# Side-chain replacements in a nanobody against a Pseudomonas antitoxin

The target was an MbcA/ParS/Xre antitoxin family protein from Pseudomonas monteilii.

Target sequence: MRSEDLGLPLEAGEAIRLALSLFGGNELATKNWLNTPAIALSGIKPVELLVSDAGRQQVVELIWKLENGVSI

Starting nanobody, numbered sequentially along the chain: QVQLVESGGGSVQAGGSLRLSCVASGDTGGILVMGWFRQAPGKEREGVAALNTVLGRTYYADSVKGRFTVSLDNAKNTVYLQMNSLKPEDTALYYCAAGDSAANEGTWPKGFDYWGQGTQVTVSA

All structures and binding effects described here were predicted by computation, and none was measured.

1. The first mutant changed the nanobody's methionine 34 to phenylalanine in CDR1 and leucine 55 to isoleucine in CDR2. Its predicted affinity was far lower, and the starting design remained the incumbent. Met34 had only grazed target Ile39, while Leu55 had rested against target Leu22 and Phe23. The mutant could not be placed on the target with confidence, so its contacts could not be read, and neither replacement could be singled out as the cause.

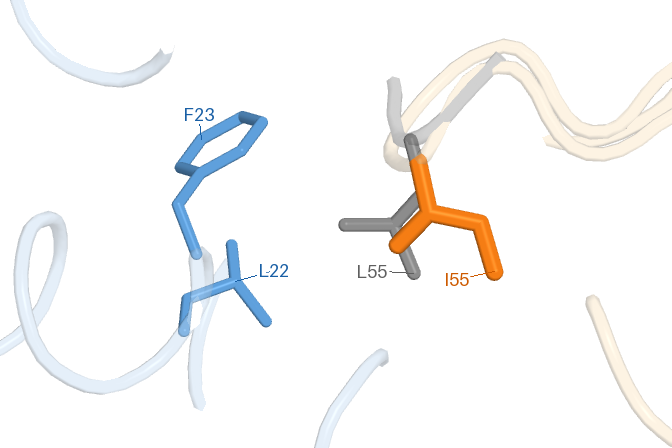
Leucine 55 to isoleucine near target Leu22 and Phe23, with the mutant laid onto the earlier design's pose, the old side chain in gray, the new one in orange and target residues in blue. In every panel, a dashed line is a polar contact in that particular model; only those that persist from model to model count as bonds in the text.

2. Changing glycine 29 to tyrosine in CDR1 increased predicted affinity, and this mutant became the incumbent. The glycine had offered a backbone hydrogen bond to target Ser42. Tyrosine kept it, packed against target Leu41 and Gln58, and hydrogen-bonded to the Gln58 backbone. Elsewhere, binder Leu32 reached target Leu62, and framework Asn74 bonded to the backbone of target Ile39. The ring probably covered surface that glycine had left bare, with its hydroxyl supplying a polar anchor at the far end.

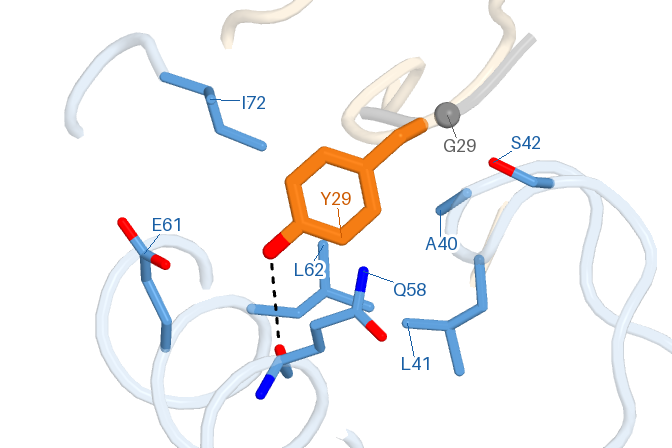
Glycine 29 to tyrosine, with nearby target residues including Leu41, Ser42 and Gln58.

3. Replacing alanine 102 with proline in CDR3 left computed binding about the same, and the incumbent was kept. Alanine had lain at the edge of contact with target Leu66, Gly69 and Val70, whereas proline packed against Leu66 and Gly69. Proline adds nonpolar surface but also restricts the backbone and removes its amide hydrogen, so gains and costs may have cancelled.

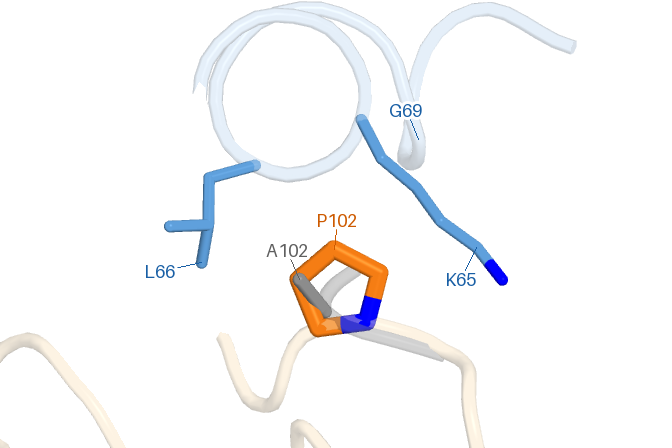
Alanine 102 to proline beside target Lys65, Leu66 and Gly69.

4. The next mutant combined isoleucine 31 to valine in CDR1 with tyrosine 59 to leucine in CDR2. It was predicted to bind far better, and both replacements were carried forward. Valine, like the isoleucine before it, only brushed target Ile39 and Ala40. Leu59 packed against target Ile72, where the tyrosine had made no lasting contact with the target. Binder Asp27 also gained a hydrogen bond to target Ser42, and binder Leu32 and Val33 settled against target Val70. These scattered gains suggested a better seating of CDR1, although the credit could not be divided between the replacements.

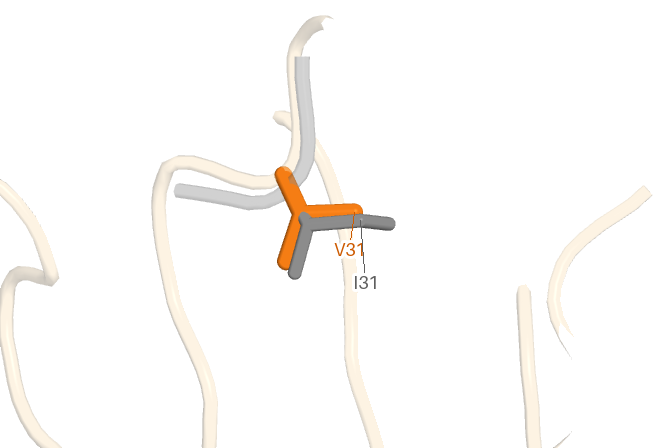
Isoleucine 31 to valine, with no target residue close enough to be drawn.

5. With leucine 32 changed to threonine in CDR1, computed binding went down, and the incumbent stayed. Leucine had spanned target Leu62, Lys65, Leu66 and Val70. Threonine touched only Leu66, and its binder neighbor Val33 lost contact with Val70. This part of the target is largely nonpolar, as is the stem of a lysine side chain, and the shorter, more polar threonine seemed unable to cover it.

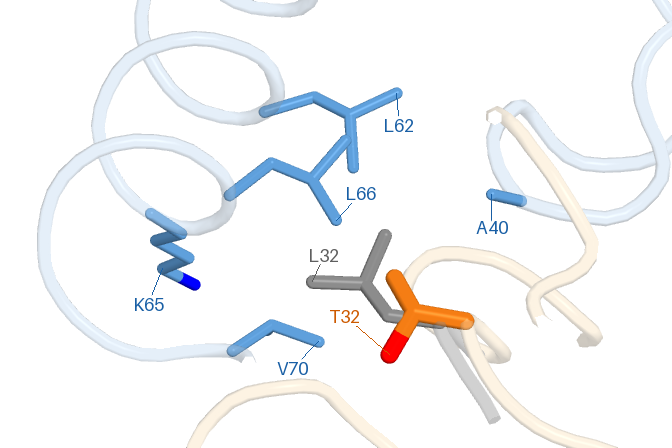
Leucine 32 to threonine among target Ala40, Leu62, Lys65, Leu66 and Val70.

6. Predicted affinity was higher after changing alanine 103 to glycine in CDR3, and the mutant became the new incumbent. Alanine had scarcely met target Ser71, and glycine made only glancing contact with Ser71 and Ile72. The clearer change was next door, where binder Ala102 formed a backbone-to-backbone hydrogen bond with Ser71. Glycine's flexibility may have let the loop align with the end of the target chain. Binder Leu59 lost its packing against target Ile72, so that contact appeared dispensable.

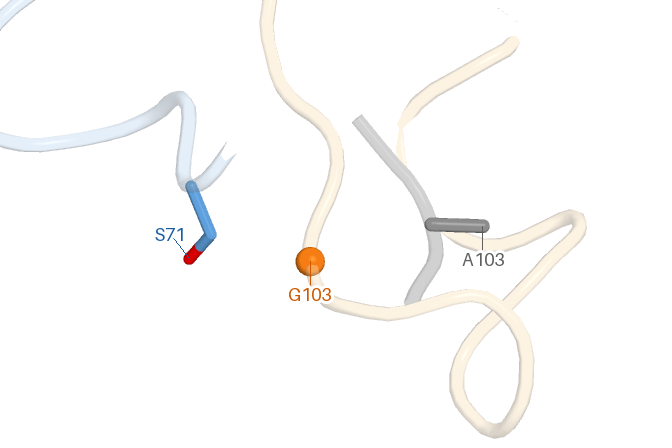
Alanine 103 to glycine near target Ser71.

7. A mutant carrying aspartate 27 to asparagine and leucine 32 to phenylalanine, both in CDR1, was predicted to bind worse and was set aside. Asparagine preserved the hydrogen bond to target Ser42. Phenylalanine kept the leucine's partners and added target Ala40, while binder Pro109 reached target Ile72. However, binder Tyr29 no longer packed against target Gln58, and binder Val33 and Val54 lost target Val70 and Phe23, respectively. The larger ring may have displaced its neighbors, but this mutant did not separate its effect from that of the asparagine.

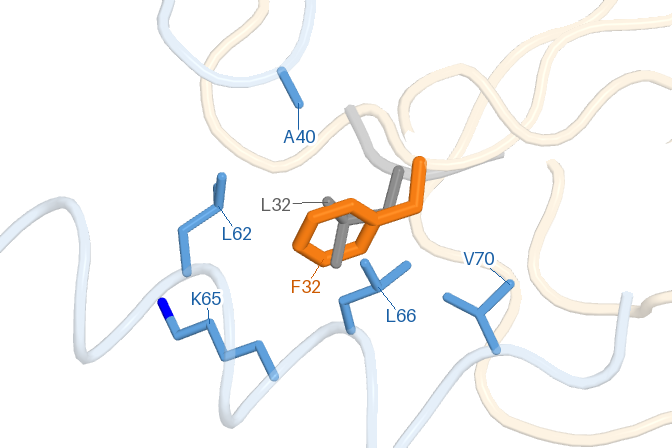
Leucine 32 to phenylalanine among target Ala40, Leu62, Lys65, Leu66 and Val70.

8. Changing tyrosine 29 to serine decreased predicted affinity, so the tyrosine was retained. In the incumbent it packed against target Leu41, Gln58 and Leu62 and hydrogen-bonded to Ser42 and the Gln58 backbone. Serine merely skimmed this region, and binder Val54 also lost contact with target Phe23. Together with the earlier comparison to glycine, this suggested that a hydroxyl alone was insufficient without the ring's reach and packing surface.

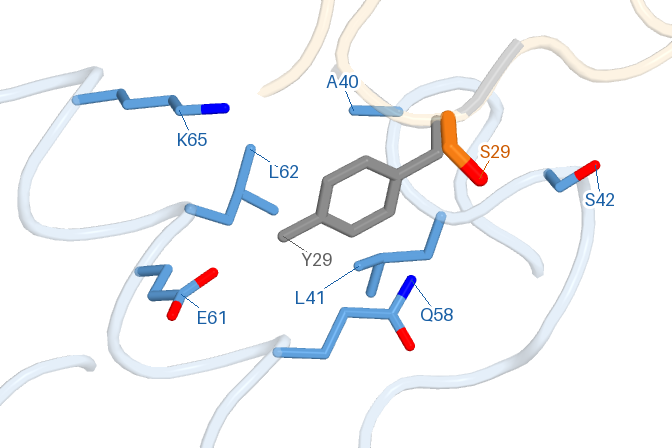
Tyrosine 29 to serine, with surrounding target residues including Leu41, Ser42, Gln58 and Leu62.

9. Computed binding also went down with aspartate 27 changed to tyrosine, and the incumbent held. The aspartate's hydrogen bond to target Ser42 gave way to simple packing. Ser42 gained a bond from the backbone of binder Thr28 but lost the one from Tyr29. Farther away, binder Val54 and Ser101 lost their packing against target Phe23 and Gly69, despite new contacts from binder Leu59 and Gly103. A bulky ring seemed a poor substitute for a carboxylate beside the serine.

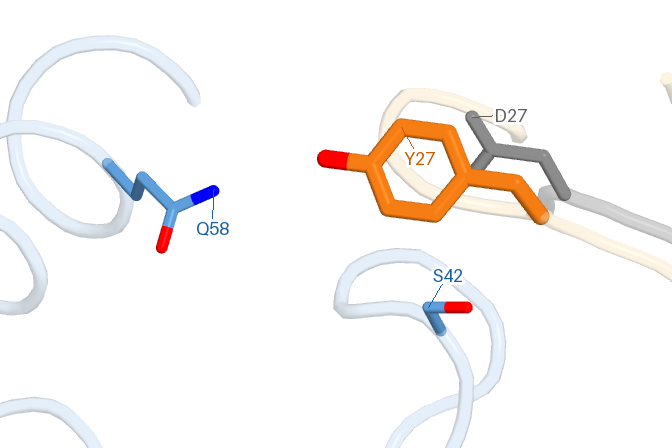
Aspartate 27 to tyrosine near target Ser42 and Gln58.

10. Aspartate 27 to asparagine, now tested alone, gave lower predicted affinity and was not adopted. The hydrogen bond to target Ser42 survived, so the local contacts did not explain the result. In CDR3, Ala102 lost its backbone bonds to target Gly69 and Ser71, while binder Gly103 and Asn104 took up bonds to those residues. Since both neutral replacements at position 27 fared worse, the negative charge may have mattered. The result also meant that the decline in mutant 7 could not simply be assigned to Phe32.

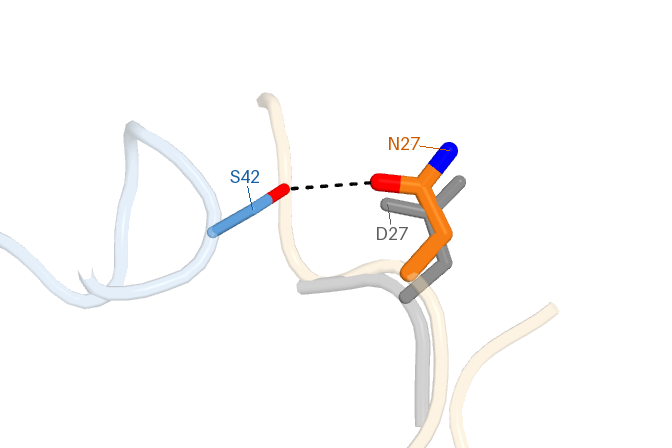
Aspartate 27 to asparagine beside target Ser42.

11. Glycine 30 to methionine in CDR1 was paired with leucine 55 to threonine in CDR2. Predicted affinity decreased sharply, and neither replacement was kept. Methionine preserved the glycine's backbone bond to target Ala40 and added packing against target Glu61, Leu62 and Lys65. Yet binder Asp27 and Tyr29 lost their hydrogen bonds to target Ser42, and Tyr29 also lost its bond to the Gln58 backbone. Thr55 touched only target Leu22, where leucine had also reached Phe23 and Leu66. Either a displaced CDR1 or a poorly covered hydrophobic patch could have accounted for the loss.

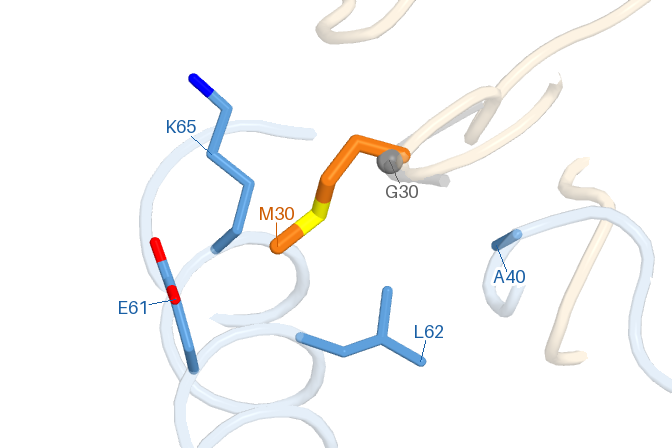
Glycine 30 to methionine near target Ala40, Glu61, Leu62 and Lys65.

12. The mutant with threonine 28 changed to isoleucine in CDR1 was predicted to bind far worse, leaving the incumbent in place. Threonine had both packed against target Ile39 and hydrogen-bonded to its backbone. Isoleucine packed against Ile39 and Ser42 but had no hydroxyl to make that bond. The bonds from binder Asp27 to target Ser42 and from binder Ala102 to target Ser71 disappeared too. Both side chains branch at the beta carbon, so the hydroxyl was probably the important difference, though the extra bulk may have contributed.

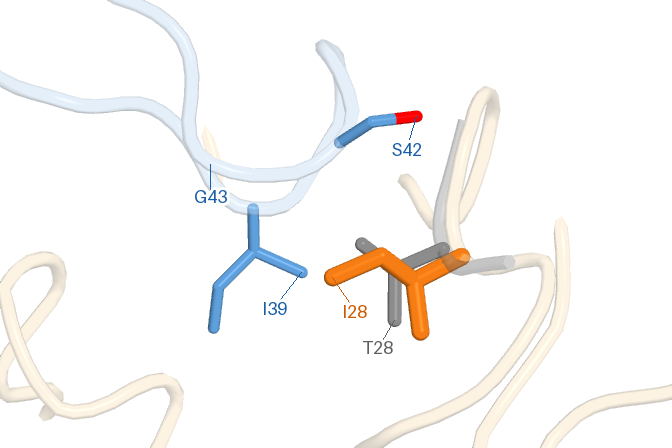
Threonine 28 to isoleucine beside target Ile39, Ser42 and Gly43.

13. Replacing leucine 55 with phenylalanine on its own sent computed binding steeply down, and leucine was retained. The ring still met target Leu22 and Phe23 but missed Leu66. Binder Val54 lost target Phe23, binder Ser101 lost target Gly69, and binder Val33 shifted from target Val70 to Ile72. Hydrophobicity alone was apparently not enough here, and the patch seemed to suit leucine's particular shape. The earlier mutants containing Ile55 and Thr55 were consistent with this, though each carried another replacement.

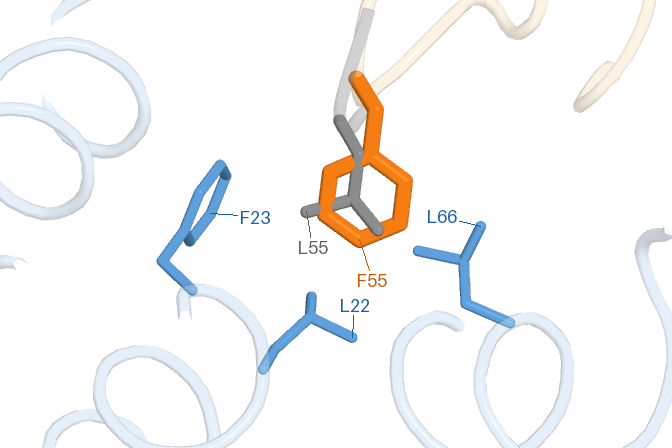
Leucine 55 to phenylalanine near target Leu22, Phe23 and Leu66.

14. Threonine 58 to isoleucine in CDR2, together with glycine 103 to glutamine in CDR3, left predicted affinity essentially unchanged, and the incumbent remained. The threonine had just grazed target Ile72, and isoleucine made no persistent contact. Glutamine packed against target Gly69, in place of glycine's faint contacts with Ser71 and Ile72. Binder Ala102 and Asn104 gained contacts at the end of the target chain. Position 103 could therefore accept a larger side chain, at least in this pairing, which argued against a strict need for glycine.

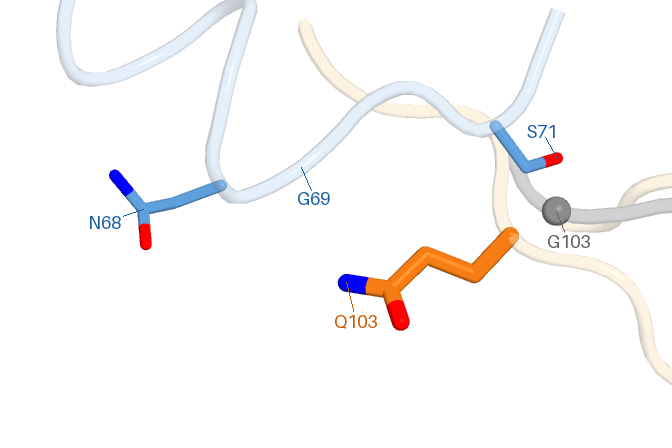
Glycine 103 to glutamine near target Asn68, Gly69 and Ser71.

15. With glycine 30 changed to tyrosine and valine 54 to isoleucine, in CDR1 and CDR2 respectively, predicted affinity was lower, and the mutant was dropped. Tyr30 kept the backbone bond to target Ala40, hydrogen-bonded to target Glu61, and packed against Glu61, Leu62 and Lys65. Ile54 retained target Trp33 and Leu66 but exchanged Phe23 for Leu62. Binder Asp27 and Tyr29 lost the same hydrogen bonds as in the Met30 mutant. The repetition suggested that a large side chain at position 30 unseated its neighbors, although neither replacement of Gly30 was tested alone.

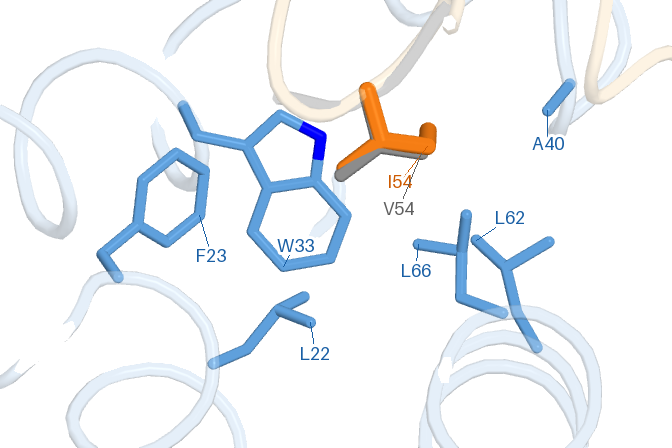
Valine 54 to isoleucine, with nearby target residues including Phe23, Trp33, Leu62 and Leu66.

16. Changing arginine 57 to leucine in CDR2 produced a large decrease in predicted affinity, and the incumbent stood. Both side chains packed against target Ile72, so that contact did not explain the difference. Binder Val33 and Pro109 moved onto Ile72, while Val33 lost target Val70 and binder Ser101 and Ala102 lost their contacts with target Gly69. Because Ile72 ends the target chain as modelled, arginine may have offered a favorable charge near the terminal carboxylate, though no salt bridge was identified.

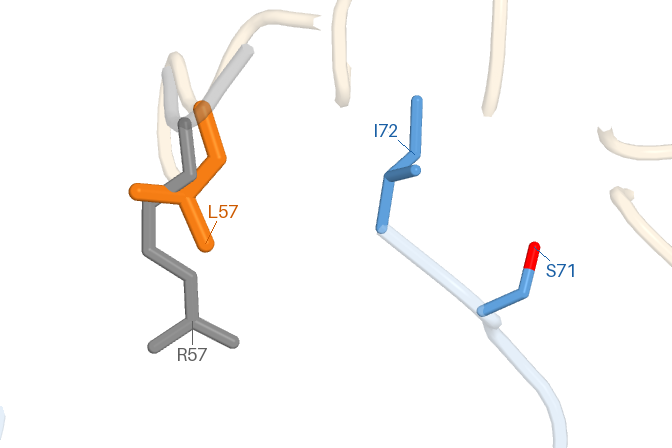
Arginine 57 to leucine beside target Ser71 and Ile72.

The best design overall was mutant 6, which carried glycine 29 to tyrosine, isoleucine 31 to valine, tyrosine 59 to leucine and alanine 103 to glycine. It was predicted to bind far better than the starting nanobody, and its interface was modelled with confidence.

Final sequence: QVQLVESGGGSVQAGGSLRLSCVASGDTYGVLVMGWFRQAPGKEREGVAALNTVLGRTLYADSVKGRFTVSLDNAKNTVYLQMNSLKPEDTALYYCAAGDSAGNEGTWPKGFDYWGQGTQVTVSA

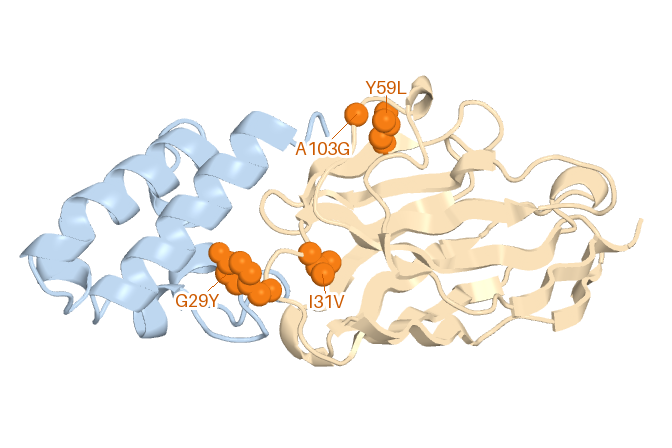
The final complex, with the target in pale blue, the binder in pale orange and the side chains that differ from the start as orange spheres.

Along the target loop from Ile39 to Ser42, the predictions favored a precise set of hydrogen bonds from CDR1. This meant an acidic residue at binder position 27, threonine's hydroxyl at 28, and a tyrosine at 29 long enough to reach target Gln58. Glycine at 30 appeared the safest choice, and framework Asn74 and Asn77 supported the contact with target Ile39.

On the target's hydrophobic surface, the predictions favored aliphatic side chains of moderate size. Binder Leu32 covered target Leu62, Lys65, Leu66 and Val70, while binder Val54 and Leu55 together covered target Leu22, Phe23, Trp33 and Leu66. At the end of the target chain, they favored arginine at binder position 57 and a CDR3 backbone able to bond to target Gly69 and Ser71, helped by glycine rather than alanine at 103. Val31 and Leu59 were favored as a pair, although neither packed firmly against the target in the final model.

The predictions argued against removing the charge at binder position 27 or 57, losing the hydroxyl at 28, shrinking the side chain at 29 or 32, or placing phenylalanine at 55. Bulk at 30 was also suspect, since the added contacts came with the loss of neighboring hydrogen bonds.